Biochemist: The starting design is an antibody Fv against a DUF2188 domain-containing protein from Comamonadaceae. How does it sit?

Target: MITKPSWTQETLEQTPWAKEFKKEAPVSYATAIRYALEDRLEVIIEHTTETGEPQWVVRVLDDPSFWMDAVPTKAAAVQLSREMGWKIV

Starting design: VH: QVQLQQSGPRLVRPSQTLSLTCAISGDSSSSSLYLLSWIRQSPSRGLEWLGRTLWYDGSPNKYAVSVESRITVNPDTSRNQFTLQLNSVTPEDTALYYCARIDVSTDSGKYFEYWGQGTLVTVSS VL: QSALTQPASVSGSPGQSITISCTGTSSDIGGTDSVHWYQQHPDKAPKVLLYEVSKRPSGVSSRFSGSKSGNTASLTISGLQAEDQADYHCQSEDFRAGRVFGGGTKLTVL

Predicted complex (target, then binder):
């Protein structure tokens, strides 16, 4: 695994991902930050219609009902995970 | 049609290692998105998740803090099974042990859908 | 922290409704929709009744319903039947502790 970015809560919250998450899902924001601060967050990337539209979701492996983001393409989900340092399983 | 069949000794002496095996049948898929767990049940603590492995060699594992220094869970994909080893057992490890599986890759794969039959393990002199 | 609190026992008469509570913290029930309920009859493995708070798998009666408010999830069984006599377990996901269960509730149908 390539080294993960060294996040602090302050640096993580300044990322575009965190700002958008807070805007879109404020109730779940604290949980998302806790997951993103994990040293080796493991995620799965799956296509879903669960949101009412076809999307690609980045799900937490050990809490699969929780998703870090939903994006229009698999490539975008992979890129986000790599930028954030999440290990795609 | 998926079935989890447990095997292993039912009596273990204190300080020894508890070893259990869970064999999976009725599903020949090689999907790597299974969470394969051990869960135990006792009157005093109810159900207690112990840890899990993924379905491939060298997979990352996660264990409950209460047992993490003593537990190992390993897949054995060549035999369609996975194992529990719990070292240095005491009478407080006496419990009904279950293996269980979550199929993570489906929209419904969020809960323990498949359970073994349970193995009552007694730790006693 | 992480252990979910359920009442040890609950009872009701046939035809009545009962509710079983499951209380955790913001790190588990309060922070995720991963809240599941399992029914366990004597000498049998648990079997899922509800997942993600309120969703029913195929084949589970609509007499079973679920909800969540804050850090407390609830299982409601309406129209109690003798076959509902069993143990009921809640489960959630805790960020640090992993998967956590409640202590279980024994339902007696009088």
């Amino acid at each position: 695994m390539i080294t993960k970015p060294s996040w602090t809560q302050e640096t993580l919250e300044q990322t575009p991902w965190a700002k958008e998450f807070k805007k879109e899902a404020p109730v779940s924001y604290a949980t998302a930050i806790r997951y993103a601060l994990e040293d080796r967050l493991e995620v799965i990337i799956e296509h879903t219609t669960e949101t009412g539209e076809p999307q690609w979701v980045v799900r937490v492996l050990d809490d699969p009902s929780f998703w870090m983001d939903a994006v229009p393409t698999k490539a975008a989900a992979v890129q986000l995970s790599r930028e954030m340092g999440w290990k795609i399983v | 049609q998926v079935q989890l069949q447990q095997s292993g000794p039912r009596l273990v002496r204190p300080s020894q290692t508890l070893s259990l095996t869970c064999a999976i049948s009725g599903d020949s898929s090689s999907s790597s998105l299974y969470l394969l767990s051990w869960i135990r049940q006792s009157p005093s603590r109810g159900l207690e998740w112990l840890g899990r492995t993924l379905w491939y060699d060298g997979s990352p594992n996660k264990y409950a803090v209460s047992v993490e220094s003593r537990i190992t869970v390993n897949p054995d994909t060549s035999r369609n099974q996975f194992t529990l080893q719990l070292n240095s057992v005491t009478p407080e490890d006496t419990a009904l042990y279950y293996c269980a599986r979550i199929d993570v890759s489906t929209d419904s794969g969020k809960y323990f859908e498949y359970w073994g039959q349970g193995t009552l393990v007694t730790v006693s002199s | 922290q992480s252990a979910l609190t359920q009442p040890a026992s609950v009872s009701g008469s046939p035809g009545q409704s009962i509710t079983i509570s499951c209380t955790g913290t913001s790190s588990d029930i309060g922070g995720t929709d991963s809240v599941h309920w399992y029914q366990q009859h004597p000498d049998k493995a648990p079997k899922v009744l509800l997942y993600e708070v309120s969703k029913r798998p195929s084949g589970v009666s609509s007499r079973f319903s679920g909800s969540k408010s804050g850090n407390t999830a609830s299982l409601t069984i309406s129209g109690l039947q003798a076959e509902d006599q069993a143990d009921y377990h809640c489960q959630s996901e805790d960020f640090r502790a992993g998967r956590v269960f409640g202590g279980g509730t024994k339902l007696t149908v009088l």

Structural biologist: Every structure and effect on binding here comes from computation, with nothing measured. Numbering is sequential along each chain; H: and L: mark the binder's heavy and light chains, and unprefixed residues are the target's.

Both chains grip the target loop from Leu61 to Ser65. H:Leu35 and H:Leu54 rest against Leu61, H:Arg52 forms salt bridges with Glu42 and Asp62, and L:Ser34 hydrogen-bonds to Asp63 and Ser65. L:Phe95 lies against the helix carrying Arg34 and Tyr35.

Biochemist: With that as the working design, what do H:L35V, H:G109L and L:E52P do together?

Structural biologist: H:Leu35 contacts Leu61, H:Gly109 grazes Pro64, and L:Glu52 hydrogen-bonds to Ser65. Predicted affinity decreases. The mutant has no reliable pose, so lost packing and backbone strain are only possible explanations.

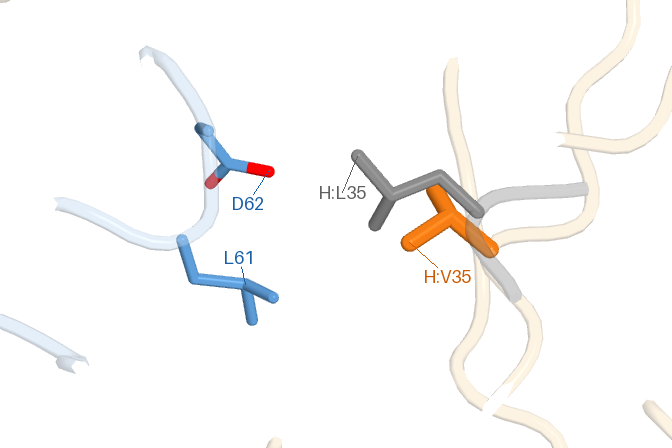
H:L35V beside target Leu61 and Asp62, with the old side chain gray, the new one orange and target residues blue. The close-ups each come from a single predicted structure, whose polar contacts are dashed; a bond that most other predictions lack is treated as absent in the text.

Biochemist: What about L:S26W with L:F95W?

Structural biologist: L:Ser26 in CDR-L1 just reaches Arg34, while L:Phe95 in CDR-L3 covers Arg34, Tyr35 and Glu38. The pair decreases predicted affinity. Two tryptophans may crowd the helix, but the binder's placement is too uncertain to tell.

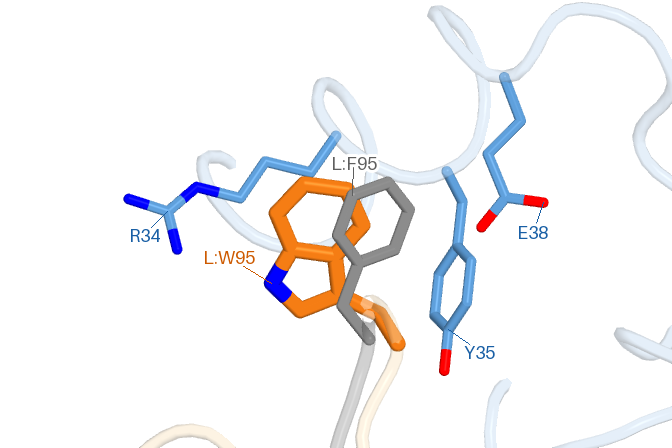
L:F95W with target Arg34, Tyr35 and Glu38.

Biochemist: And L:E93Y alone?

Structural biologist: L:Glu93 in CDR-L3 sits against Asp63. Predicted affinity increases, and this becomes the working design. Tyrosine contacts both Asp62 and Asp63, probably relieving repulsion between acids while adding surface. CDR-H2 gains contacts with Glu42, Lys87 and Val89, although some contacts with Thr31 and Ser65 disappear elsewhere.

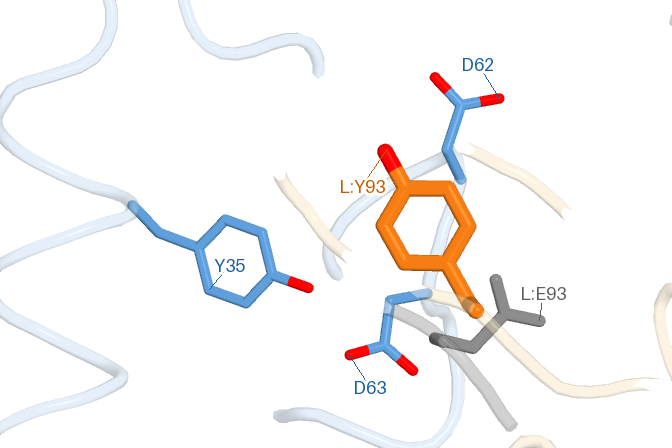
L:E93Y with target Tyr35, Asp62 and Asp63.

Biochemist: How does the mutant with H:L54N, L:D33S and L:Y93E fare?

Structural biologist: H:Leu54 touches Leu61 and Val89, the L:Asp33 backbone hydrogen-bonds to Ser65, and L:Tyr93 meets the two aspartates. Predicted affinity decreases sharply, and no dependable pose emerges. Restoring the acid and making a hydrophobic contact polar could both contribute.

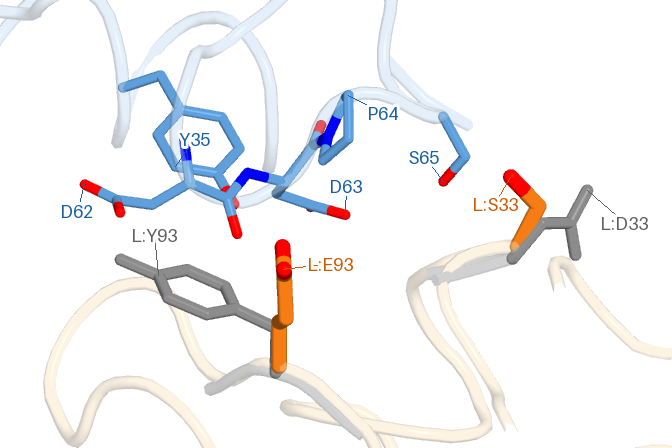
L:Y93E and L:D33S overlaid on the working design's pose, near target Asp62, Asp63 and Ser65.

Biochemist: What happens with H:S59E and L:S34L?

Structural biologist: Both serines make hydrogen bonds, H:Ser59 to Glu42 and Lys87, and L:Ser34 to Asp63 and Ser65. There is a large decrease in predicted affinity. Without a trustworthy structure, I can only infer that glutamate repels Glu42, or that leucine's inability to make side-chain hydrogen bonds is costly.

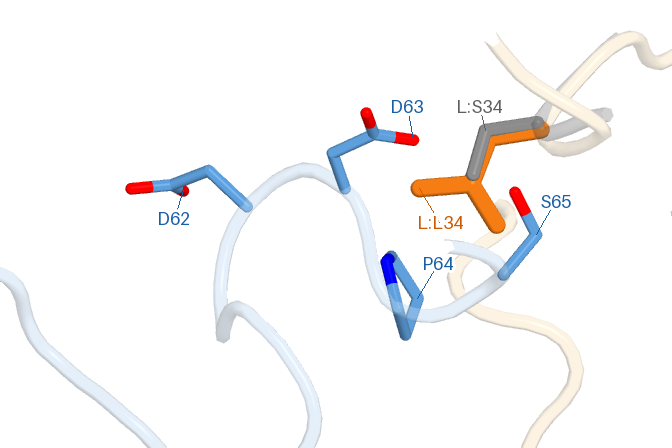
L:S34L overlaid on the working design's pose, beside target Asp62 through Ser65.

Biochemist: And H:S59G with L:Y93E?

Structural biologist: These replace the serine bonded to Glu42 and Lys87 and the tyrosine against Asp62 and Asp63. Predicted affinity again decreases steeply, with the pose unresolved. Glutamate near the aspartates is a likely cause, though the missing serine hydroxyl may also matter.

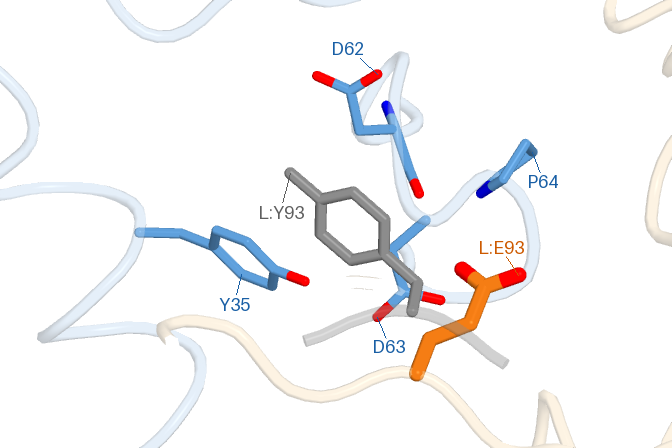
L:Y93E with target Tyr35, Asp62, Asp63 and Pro64.

Biochemist: What does H:K110N do in CDR-H3?

Structural biologist: H:Lys110 pairs with Glu46 and touches Pro64, but lies near the positive Arg59. Predicted affinity is essentially unchanged, so lysine stays. Asparagine keeps the Pro64 contact and hydrogen-bonds to the Leu61 backbone. Losing both an attraction and a repulsion may roughly balance out.

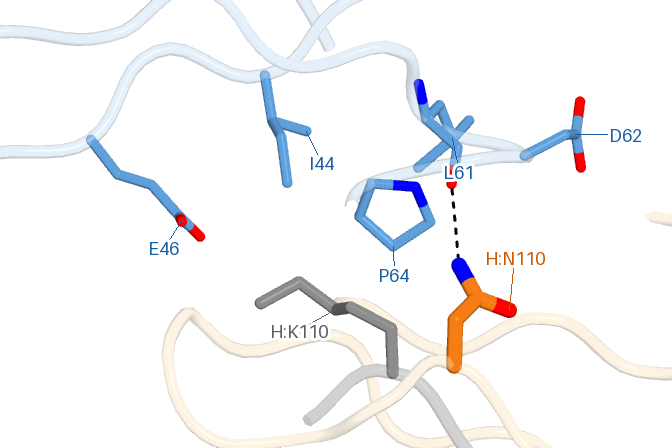
H:K110N with target Glu46, Leu61 and Pro64.

Biochemist: How about H:D107L with L:S34N?

Structural biologist: H:Asp107 has no stable partner, whereas L:Ser34 bonds to Asp63 and Ser65. This mutant's predicted affinity decreases. Leucine reaches Glu46; asparagine bonds to the Asp62 backbone and keeps a backbone bond to Ser65, but loses the serine's other bonds. A small hydroxyl may fit this loop best, though neither substitution is isolated.

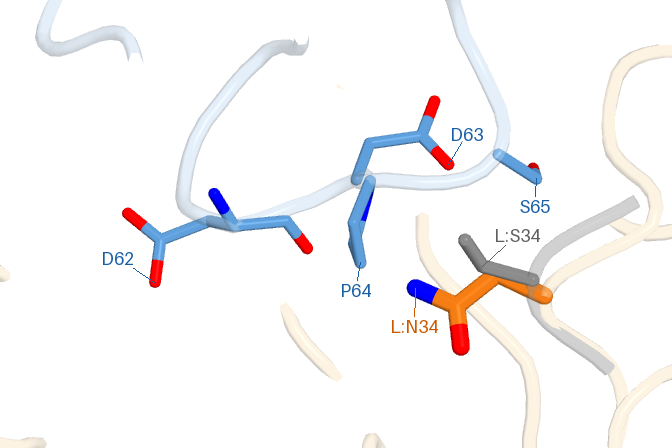
L:S34N beside target Asp62 through Ser65.

Biochemist: What follows from H:T106K with L:R99S?

Structural biologist: H:Thr106 in CDR-H3 brushes Glu46, and L:Arg99 in CDR-L3 forms a salt bridge with Asp62. Predicted affinity increases greatly, and both enter the working design.

The local contacts don't explain it: lysine only brushes Glu46, and serine holds nothing steadily. Elsewhere, H:Val104 gains Pro64, and CDR-H2 now meets Val89 and Lys87 through H:Tyr56 and the H:Gly58 backbone. That rearrangement may contribute.

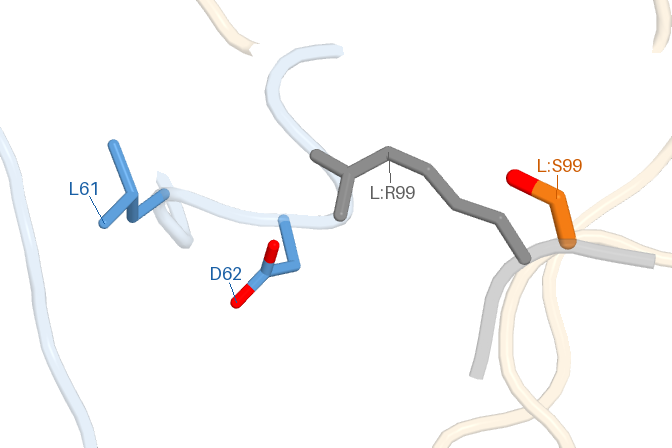
L:R99S with target Leu61 and Asp62.

Biochemist: And L:F95P with L:S99R?

Structural biologist: L:Phe95 rests on Arg34 and Tyr35, while L:Ser99 lacks a partner. Together the substitutions decrease predicted affinity. Yet proline touches the same helix residues, and arginine binds Asp62 through a salt bridge and a hydrogen bond to its backbone. Proline's smaller surface might cost something, but the contacts give no clear answer.

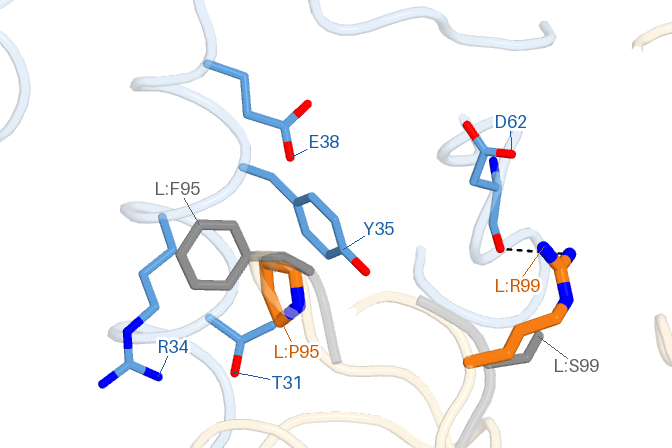
L:F95P and L:S99R with target Arg34, Tyr35 and Asp62.

Biochemist: What if H:P60S accompanies L:F95P and L:S99R?

Structural biologist: H:Pro60 in CDR-H2 scarcely reaches Glu42, and the light-chain sites start as before. Predicted affinity increases over the working design, so all three are carried forward. H:Ser60 hydrogen-bonds to Glu42 in place of H:Ser59, and the pose shifts, restoring H:Leu54 against Val89 and the H:Asp57 salt bridge with Lys87.

Only H:P60S separates this mutant from the previous one, so it earns the credit in this background, plausibly through its hydroxyl and a freer backbone.

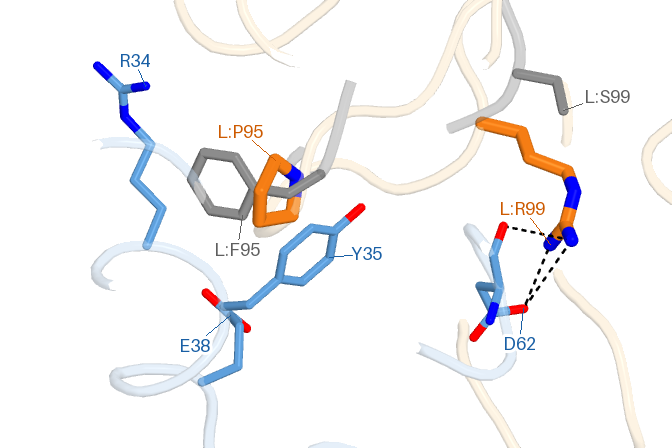
L:F95P and L:S99R with target Arg34, Tyr35, Glu38 and Asp62.

Biochemist: What about H:D57E with L:R99W?

Structural biologist: H:Asp57 pairs with Lys87, and L:Arg99 with Asp62. A decrease in predicted affinity follows. Glutamate finds no lasting contact despite keeping the charge, and tryptophan merely skims Asp62. Losing both salt bridges may be responsible, though their shares are unknown.

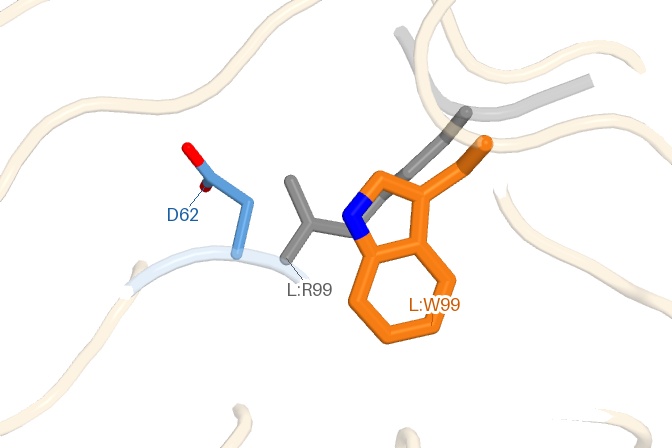
L:R99W with target Asp62.

Biochemist: And H:K106T, L:I29V and L:R99S?

Structural biologist: Of these residues, only L:Arg99 holds the target steadily, at Asp62. Predicted affinity decreases. None of the replacements makes a stable contact, and L:Ser26 loses its backbone bond to Arg34. Since L:R99S also appears in a favorable mutant, its effect may depend on context, or H:Lys106 may help through longer-range attraction.

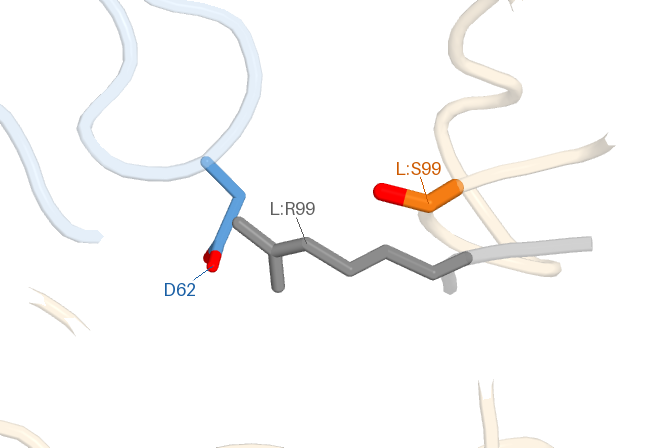
L:R99S with target Asp62.

Biochemist: What does L:G98R do by itself?

Structural biologist: L:Gly98 in CDR-L3 makes no consistent target contact. The substitution decreases predicted affinity. Arginine gains a salt bridge with Glu38, but CDR-L1 loses contacts with Thr31 and Arg34. Accommodating the long side chain seems to loosen the hold on the helix.

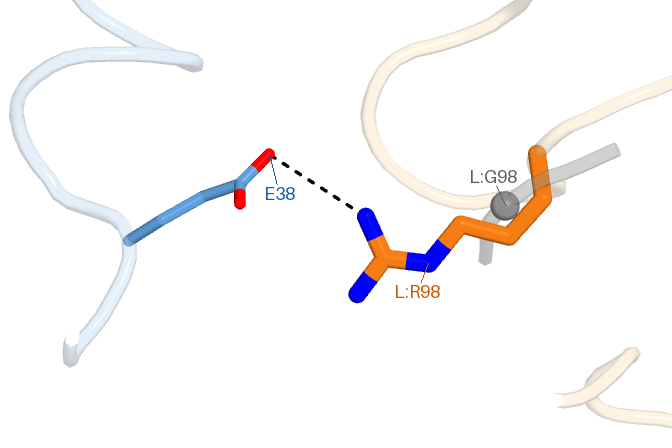
L:G98R with target Glu38.

Biochemist: And H:S60R?

Structural biologist: H:Ser60 hydrogen-bonds to Glu42. Here predicted affinity decreases greatly. Arginine gives up that bond and lies against Arg40, while the H:Asp57 bridge to Lys87 breaks. Both its bulk and its positive charge probably suit this spot poorly.

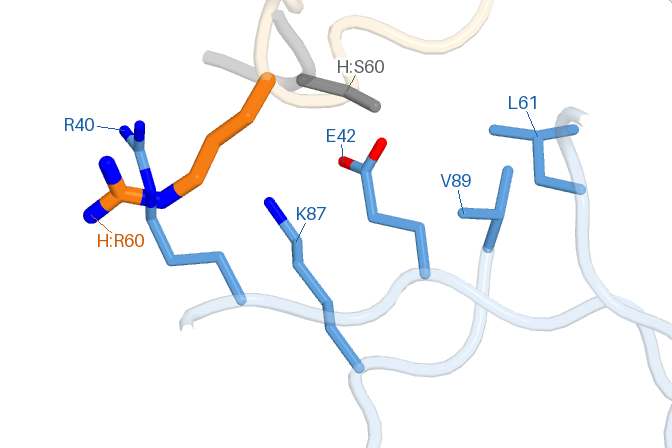
H:S60R with target Arg40, Glu42 and Lys87.

Biochemist: How do H:S60G, L:T32S and L:Y93E fare?

Structural biologist: H:Ser60 bonds to Glu42, L:Thr32 bonds to Asp63, and L:Tyr93 spans Tyr35, Asp62 and Asp63. Predicted affinity decreases sharply. L:Ser32 preserves its bond, but glycine only grazes Glu42 and Lys87, and glutamate touches just Asp63, making those two substitutions the likelier causes.

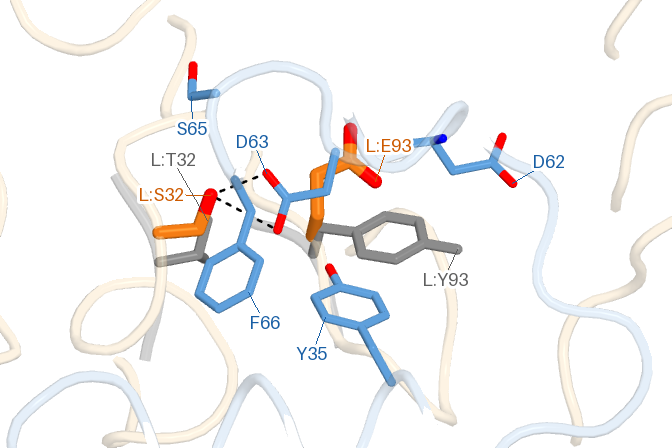
L:Y93E and L:T32S with target Tyr35, Asp62 and Asp63.

Biochemist: Which design comes out best overall?

Structural biologist: The one carrying H:P60S, H:T106K, L:E93Y and L:F95P. Its predicted affinity is far above the start's, and its interface is modelled with confidence.

Final design: VH: QVQLQQSGPRLVRPSQTLSLTCAISGDSSSSSLYLLSWIRQSPSRGLEWLGRTLWYDGSSNKYAVSVESRITVNPDTSRNQFTLQLNSVTPEDTALYYCARIDVSKDSGKYFEYWGQGTLVTVSS VL: QSALTQPASVSGSPGQSITISCTGTSSDIGGTDSVHWYQQHPDKAPKVLLYEVSKRPSGVSSRFSGSKSGNTASLTISGLQAEDQADYHCQSYDPRAGRVFGGGTKLTVL

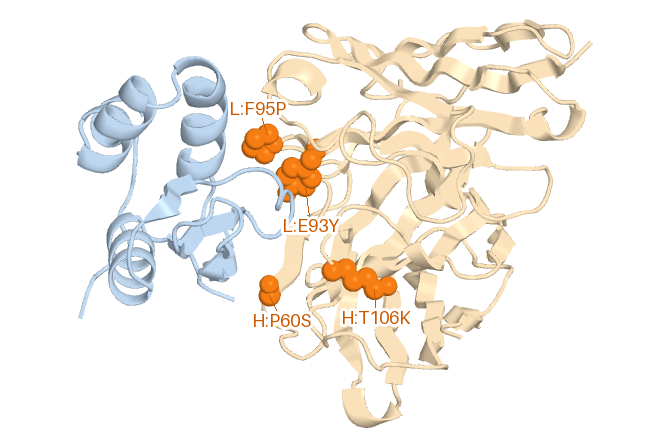
The final complex, with the target pale blue, the binder pale orange and side chains that differ from the start as orange spheres.

Biochemist: So what does this target want from a binder?

Structural biologist: The predictions favor surrounding Asp62 and Asp63 with the neutral aromatic L:Tyr93, small hydroxyl side chains at L:32 and L:34, and the positive H:Arg52. L:Arg99 joins them, though its own benefit is uncertain. In CDR-H2, they favor serines at H:59 and H:60 and a short acid at H:57, facing Glu42 and Lys87. Hydrophobic H:Leu33, H:Leu35, H:Leu54 and H:Val104 cover Ile44, Leu61, Pro64 and Val89, while CDR-L1 and L:Pro95 hold the helix.

The evidence is cleanest for L:Tyr93 and H:Ser60. The predictions argue against glutamate at L:93 and arginine at H:60, which both meet like charges, and against arginine at L:98, whose new salt bridge comes with lost helix contacts.